# Interface changes in a minibinder against a PadR domain protein

The target was the transcription regulator PadR N-terminal domain-containing protein from Eubacteriales.

Target sequence: MKNMASLEETIKENFRYGITDMLILKLLTEEDKYVYQITRDLEEKSNGVFKVSKVSLYIPLNRMAQRHFVEEYKMPIKGGRYRKYYRITETGRNYLNFMEKEYRALHKSTLQIMRGGTETPPRGKAN

Starting binder sequence: MYSEEDIKFIRAFYKNRLIEITSIIKKLEKEAKKKDPLLGLDDDEYYILKELKKMKKKILKILA

Folding the sequences together gives this model.
């Protein structure tokens, strides 16, 4: 069983599924980026919480390209080589806005429950 | 020690991952065959293709 993902790792991946997509799309609203830039930005801006390899990052990028949330294009670089860049589409921006709204509601509700509110709950905090 | 339901949960994770990486491998192999060097793989994509093939082999052994 050495190479099988543990139950803990599987649960961790489930928690991060979708949130990683949202964060990638958010980064791409700043500028078009290639894979290395995205991995670096995720790690730096999350203070190491979202540490994703280039290989692992390619999975959500490919999925989002298939869904037309991002576009792929190549740019020339030094030495006659090319680099694949990703650009968020308008469809991707709309999805990002939906994800942010949903995440904000989920986060607020989760914190309220996890704190165990023993006092009168706030009123009018509905979405 | 994992229950039958935990094993099913873990196997479902691997099966889903296998589907995703197989799709990516097919896409990258198709791009690698293009004659136009402007349409071929970049350096990161060559590395990613190699690593995904390794990952696929490991997952297939786990699911066997």
């Amino acid at each position: 069983m050495k190479n099988m993902a543990s139950l803990e790792e599987t649960i961790k991946e489930n928690f991060r599924y979708g949130i990683t997509d949202m964060l990638i799309l958010k980064l791409l609203t700043e500028e078009d980026k290639y894979v290395y830039q995205i991995t670096r930005d995720l790690e730096e801006k999350s203070n190491g919480v979202f540490k994703v390899s280039k290989v692992s990052l390619y999975i959500p990028l490919n999925r989002m390209a298939q869904r037309h949330f991002v576009e792929e294009y190549k740019m020339p670089i030094k030495g006659g080589r090319y680099r694949k860049y990703y650009r968020i589409t308008e469809t991707g921006r709309n999805y990002l806005n939906f994800m942010e709204k949903e995440y904000r509601a989920l986060h607020k509700s989760t914190l309220q429950i996890m704190r165990g509110g023993t006092e009168t709950p706030p009123r009018g905090k509905a979405n | 020690m994992y229950s039958e339901e935990d094993i099913k949960f873990i196997r479902a994770f691997y099966k889903n991952r296998l589907i995703e990486i197989t799709s990516i491998i097919k896409k990258l192999e198709k791009e690698a065959k293009k004659k136009d060097p402007l349409l071929g793989l970049d350096d990161d994509e060559y590395y990613i293709l190699k690593e995904l093939k390794k990952m696929k082999k490991k997952i297939l052994k786990i699911l066997a």

All structures and outcomes described here were computational predictions, not experimental measurements.

## The first helix and the connecting loop

Step 1 changed F to Y at position 9, in the binder's first helix, and predicted affinity was retained from the starting design. Both rings packed against target L7, T10 and I11, and tyrosine added a hydrogen bond to target N14. Losses elsewhere, including the salt bridge from binder E31 to target K84, may have offset that addition. The starting design remained the current lead.

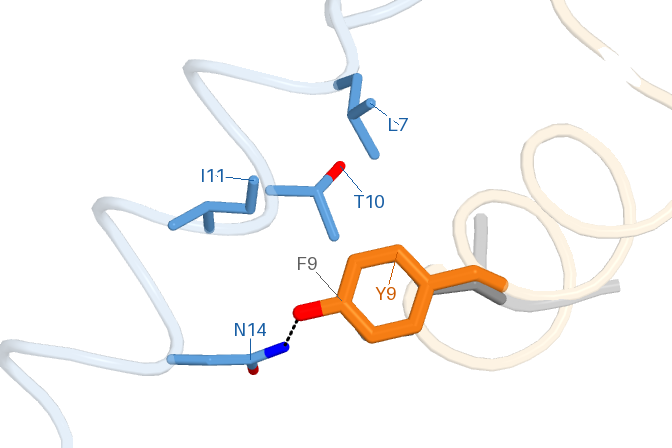
F to Y at position 9, with the old side chain in gray, the new one in orange, and target L7, T10, I11 and N14 in blue. The close-ups each come from a single predicted structure, whose polar contacts are dashed; the text goes by what most predictions agree on, which may be fewer bonds.

The mutant in step 2, I to F at position 10, was classified by the prediction as roughly affinity-neutral and was not kept. Isoleucine had rested against target M4, whereas the bulkier ring found no stable partner. Binder Y2 and F9 also lost touch with target L7, suggesting that packing at this end of the first helix could shift at little cost.

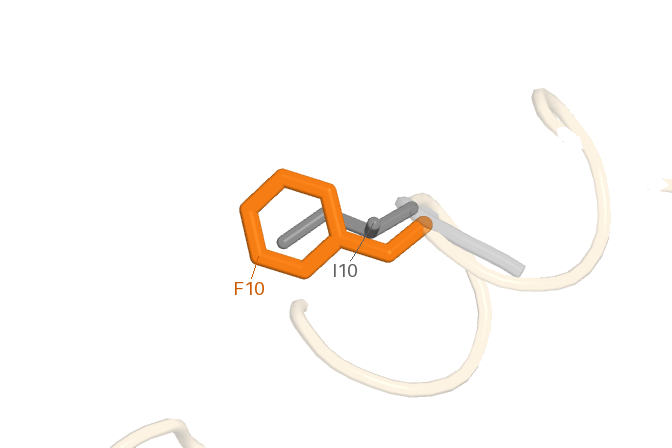
I to F at position 10, with the old binder overlaid on the new pose and no target residue near enough to draw.

Step 3 combined E to Y at position 31 with G to W at position 40, which weakened predicted affinity; both were discarded. Late in the first helix, binder Y31 gave up the salt bridge to target K84 without a replacement. In the loop, binder W40 kept the backbone hydrogen bond to target K74, while binder I21 separated from target I59. Replacing a flexible glycine may have strained the loop, but neither change was tested alone.

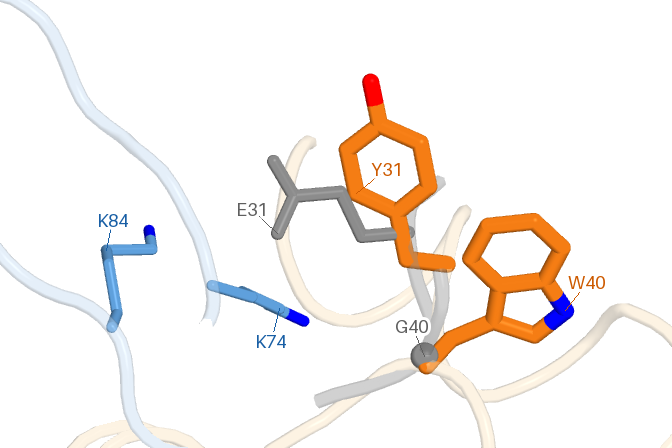
G to W at position 40 and E to Y at position 31, with target K74 and K84.

In step 4, the modeled complex suggested that K to S at position 27 did not appreciably alter binding, so lysine stayed. From the first helix, it had made a hydrogen bond to target N62 and a salt bridge to target E72, and the short serine reached neither. Lysine had also sat near the like charge of target K84, so removing it may have traded attraction for relief from repulsion.

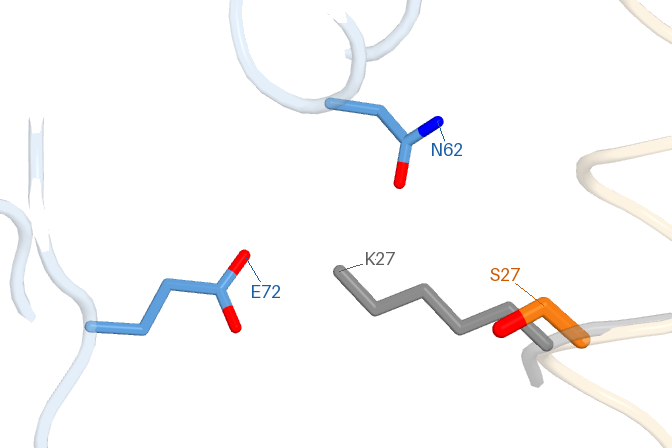
K to S at position 27, with target N62 and E72.

With F to W at position 13, in step 5, computed affinity stayed near that of the current lead, which was retained. The larger ring lay against the same target residues, T10 and E13. Its extra surface found no new partner, and binder I10, Y14 and I21 lost some packing along the same helix.

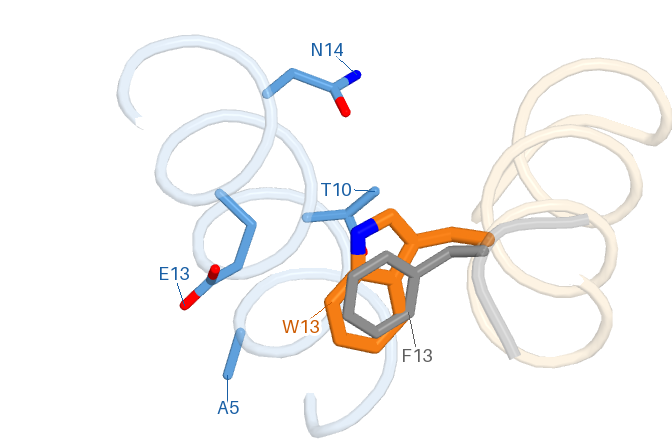
F to W at position 13, with target A5, T10, E13 and N14.

## The contact faces of both helices

The step 6 mutant, S to D at position 23 plus E to K at position 45, was predicted to be affinity-reducing and was rejected. Binder D23, in the first helix, turned a glancing contact with target Q66 into a hydrogen bond. In the second helix, binder E45 had hydrogen-bonded to target Y58 and formed salt bridges with target K74 and K84. Lysine lost these and placed a positive charge near target K74. The charge reversal was the likelier cause, although the pairing left that unproven.

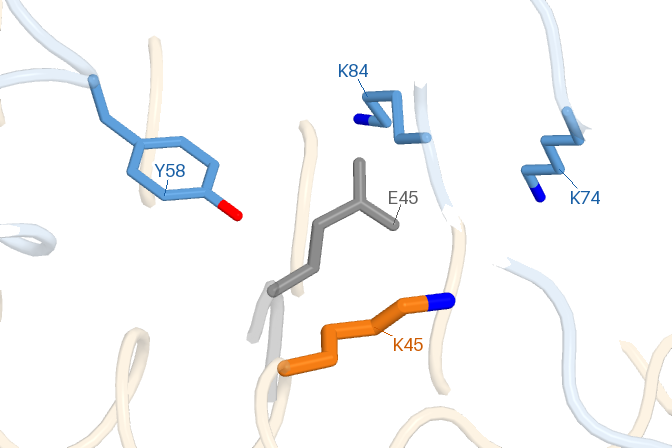
E to K at position 45, with target Y58, K74 and K84.

Step 7, L to F at position 28, left predicted affinity essentially as it was and was not adopted. Either side chain packed from the first helix onto target Y58, so an aromatic partner for that ring offered no evident advantage. Farther away, binder I10 and Y14 lost their packing against target M4.

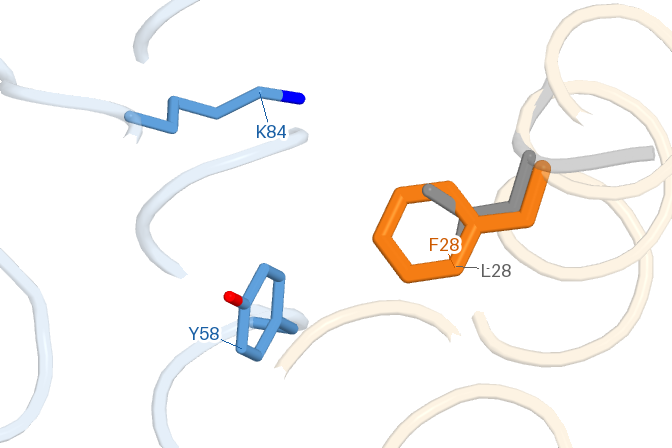
L to F at position 28, with target Y58 and K84.

For step 8, modeling suggested that R to Y at position 17 made little difference to binding, and arginine was kept. In the middle of the first helix, tyrosine took over the packing against target I59, probably because a ring could supply nonpolar surface much as the arginine stem had. Elsewhere, binder E45 lost its salt bridge to target K74.

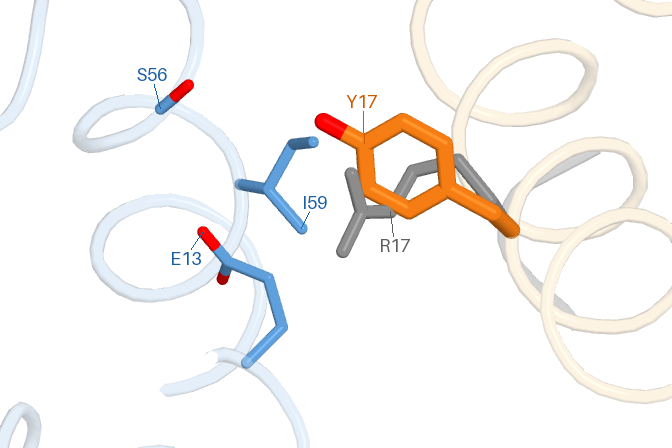
R to Y at position 17, with target E13, S56 and I59.

After F to Y at position 13, in step 9, expected affinity remained about level, and the current lead stood. Tyrosine preserved the packing against target T10 and E13, but its hydroxyl gained no hydrogen bond to the target. Together with step 5, this suggested that phenylalanine, tyrosine and tryptophan served similarly here.

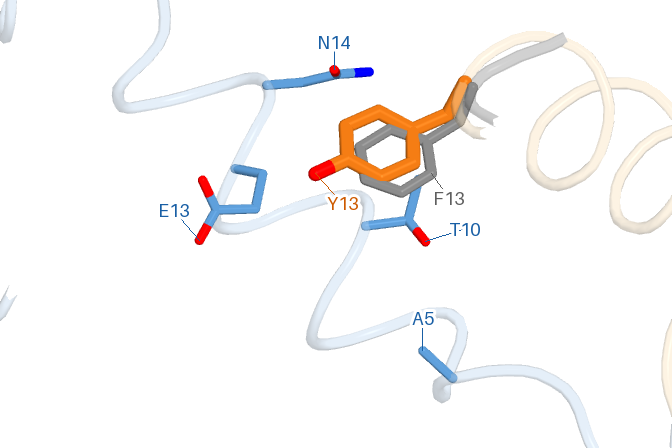
F to Y at position 13, with target A5, T10, E13 and N14.

Step 10 paired F to Y at position 9 with E to S at position 51, giving a mutant computed to be about affinity-neutral. Binder Y9 again hydrogen-bonded to target N14, though it no longer touched target I11. In the second helix, serine still met target V55, implying that the length and charge of glutamate were dispensable there. Neither change was carried forward.

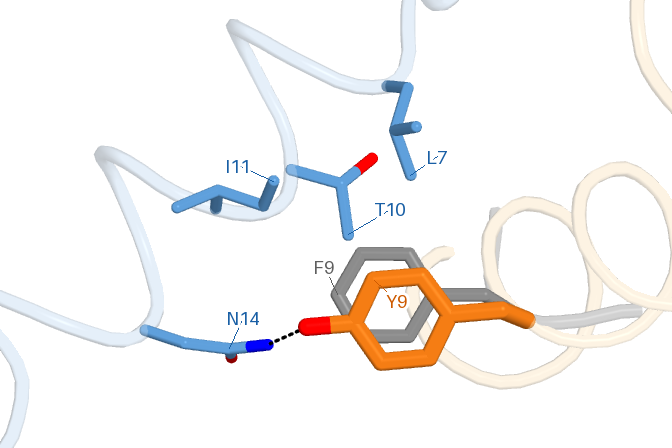
F to Y at position 9, with target L7, T10, I11 and N14.

## The loop and its flanking helices

Step 11, L to E at position 38, improved predicted affinity, and this design became the current lead. The loop residue kept its packing against target Y82 and gained a backbone hydrogen bond to target K74, while binder E31 lost its salt bridge to target K84. Leucine had made the same backbone bond in steps 2 and 4 without a net benefit, so that bond was probably not the whole explanation. An acidic side chain may have better suited a target surface bearing K74, R81 and R83, although it formed no salt bridge.

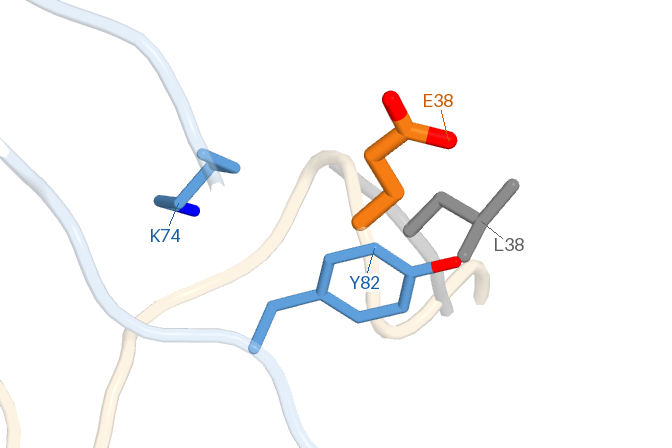
L to E at position 38, with target K74 and Y82.

The model for step 12 indicated that I to W at position 24 greatly loosened binding, and the change was dropped. Like isoleucine, tryptophan packed from the first helix against target Y58, I59 and N62. However, binder E45 lost both its hydrogen bond and its packing with target Y58. The large indole seemed to crowd a site shared by the two binder helices.

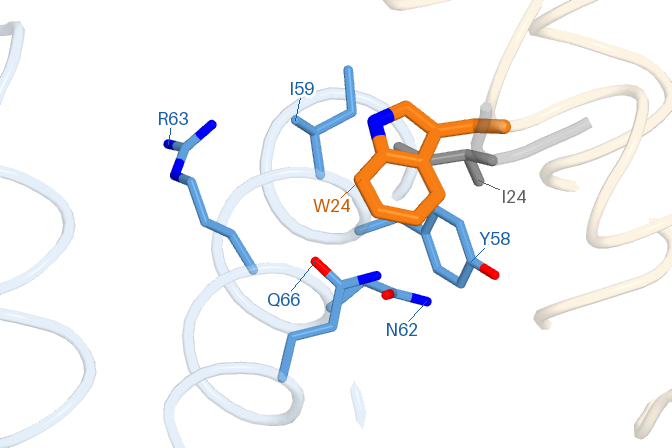
I to W at position 24, with target Y58, I59, N62, R63 and Q66.

Step 13 introduced E to M at position 31 and E to G at position 51, and predicted affinity rose above that of the current lead. Both were carried forward. Methionine only grazed target K84, as glutamate had by this stage, and glycine kept just a marginal contact with target V55. Binder L52 gained packing against target I59 while binder I48 lost its contact with target V55, suggesting that the second helix had resettled. These contacts did not clearly explain the gain, and neither change could be credited alone.

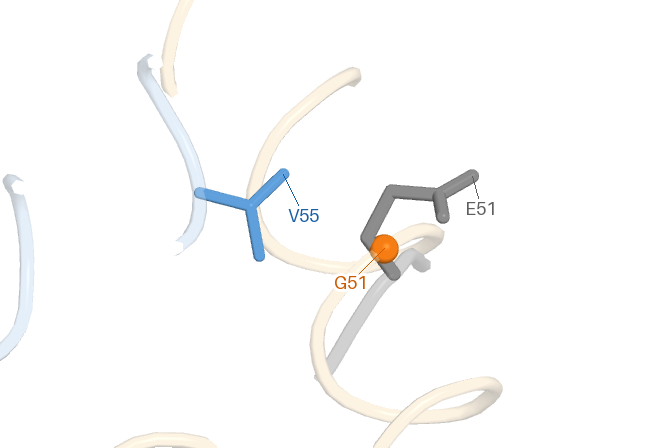
E to G at position 51, with target V55.

The step 14 mutant, R to P at position 17 with I to L at position 48, was classed as strongly affinity-reducing in the prediction and was set aside. Proline lost the faint contacts arginine had made with target E13 and I59. In the second helix, leucine stayed against target Y58 but exchanged target K54 for V55, and binder L28 lost its hold on target Y58. Proline could have distorted the first helix, and the different branching of leucine could have disturbed packing; the effects were not separated.

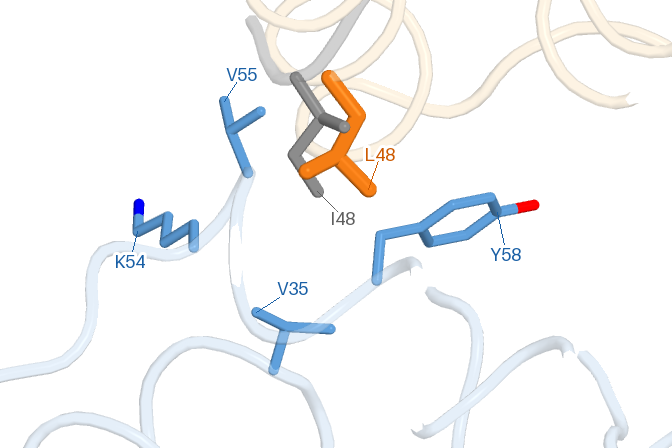
I to L at position 48, with target V35, K54, V55 and Y58.

## The target's N-terminal helix and lysine-rich surface

Step 15 tried F to Y at position 9 on the updated current lead and left modeled affinity about the same. Packing against target L7 and T10 persisted, and the hydrogen bond to target N14 returned, this time without losses elsewhere. That bond therefore appeared to add little, perhaps because it merely replaced bonds to water. Phenylalanine was retained.

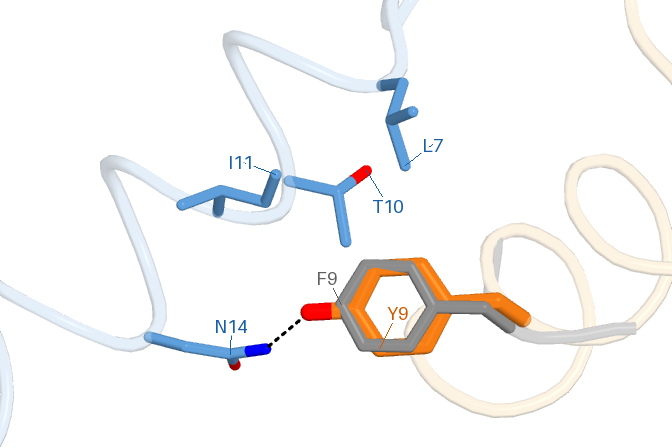
F to Y at position 9, with target L7, T10, I11 and N14.

In step 16, the predicted complex suggested that K to W at position 58 had little effect on binding, and the change was not kept. Lysine, late in the second helix, had made no lasting contact with the target. Tryptophan reached target M4, and binder D6 gained contact with target L7, but added packing near the target's N terminus seemed to count for little.

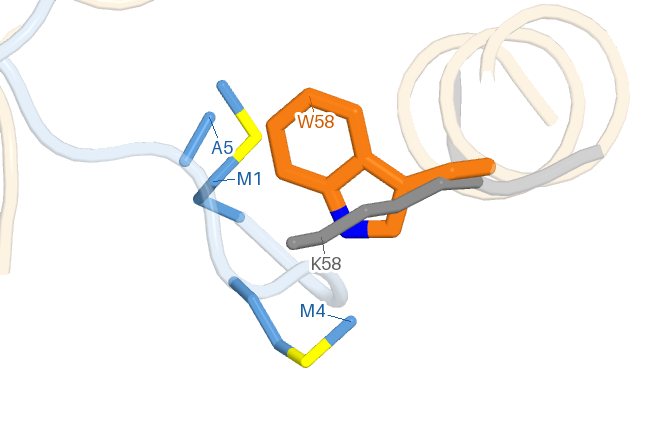
K to W at position 58, with target M1, M4 and A5.

With E to D at position 45, in step 17, computed affinity fell below that of the current lead, so glutamate stayed. Aspartate preserved the salt bridge to target K84 but lost the hydrogen bond to target Y58 and the packing against both residues. Because the charge was unchanged, the result pointed to reach: a side chain shorter by one methylene apparently could not serve both partners. Lysine at this position had lost the same bond and packing in step 6.

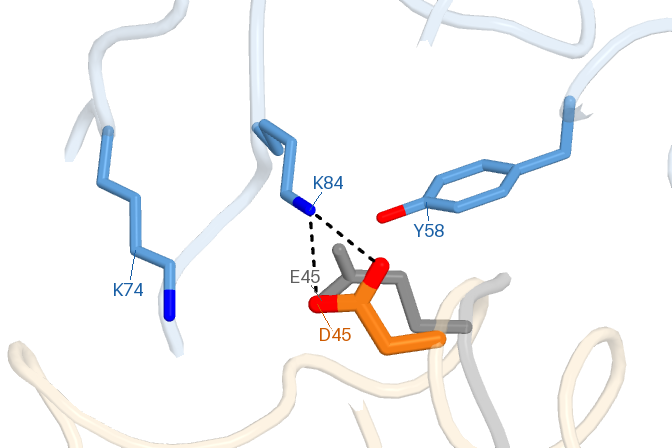
E to D at position 45, with target Y58, K74 and K84.

The step 18 mutant, I to M at position 48, was predicted to be strongly affinity-reducing and was rejected. Methionine kept the packing against target K54 and Y58 and also reached target V35, while binder E45 regained its salt bridge to target K74. The contacts thus did not explain the loss. A preference for the compact, beta-branched shape of isoleucine was one possibility, consistent with the leucine variant in step 14.

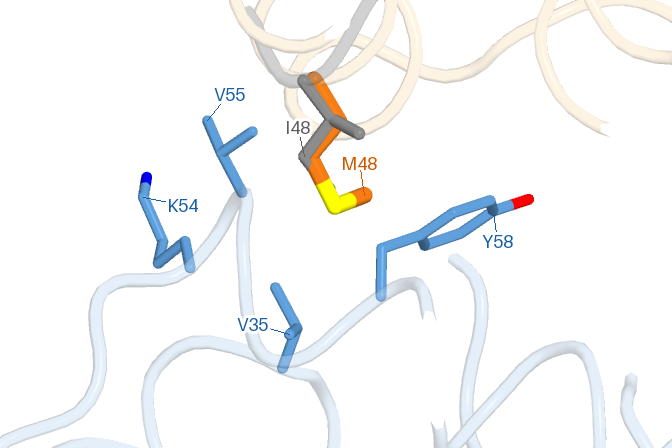
I to M at position 48, with target V35, K54, V55 and Y58.

Step 19, L to V at position 39, left expected affinity much as it was, and the current lead was kept. Both versions of this loop residue only brushed target K74, so shortening the side chain probably removed little from the interface.

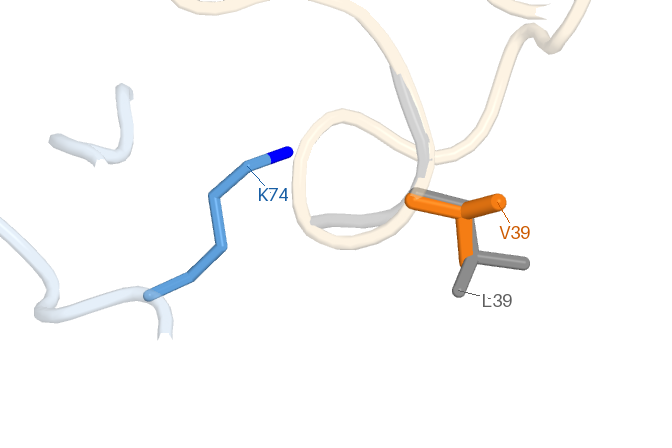
L to V at position 39, with target K74.

## The interface as a whole

The best design came from step 13 and carried L to E at position 38, E to M at position 31 and E to G at position 51. It was predicted to bind far better than the starting design, and its interface was modeled with confidence.

Final binder sequence: MYSEEDIKFIRAFYKNRLIEITSIIKKLEKMAKKKDPELGLDDDEYYILKGLKKMKKKILKILA

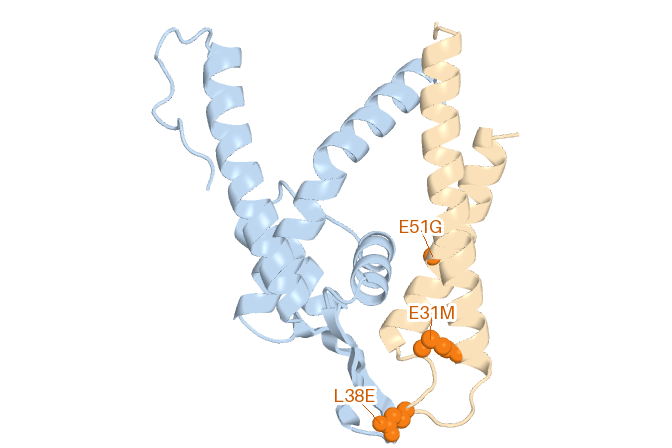
The whole final complex, with the target in pale blue, the binder in pale orange and side chains that differ from the start as orange spheres.

The predictions favored a closely fitted hydrophobic center around target Y58 and I59, formed by isoleucines at binder positions 24 and 48 and supported by binder I21, L28 and L52. Beside it, they favored glutamate at position 45, long enough to engage both target Y58 and K84.

Around this center, the favored design met basic target residues with acids: binder E20, D43 and D44 paired with target R63, R81 and K54, respectively, although these positions were never varied. Glutamate was preferred to leucine at position 38, in a loop whose backbone bonded to target K74, and methionine at 31 with glycine at 51 was favored as a pair. Binder positions 9 and 13 covered the target's N-terminal helix about equally well with each aromatic residue tried.

The predictions argued against tryptophan at position 24, methionine at 48 and a shorter acid at 45. Lysine at 45, proline at 17, leucine at 48, and tyrosine at 31 with tryptophan at 40 were also suspect, though tested only in double changes. Overall, they favored preserving side-chain shape and reach around target Y58 over adding larger rings or extra hydrogen bonds at the edge of the interface.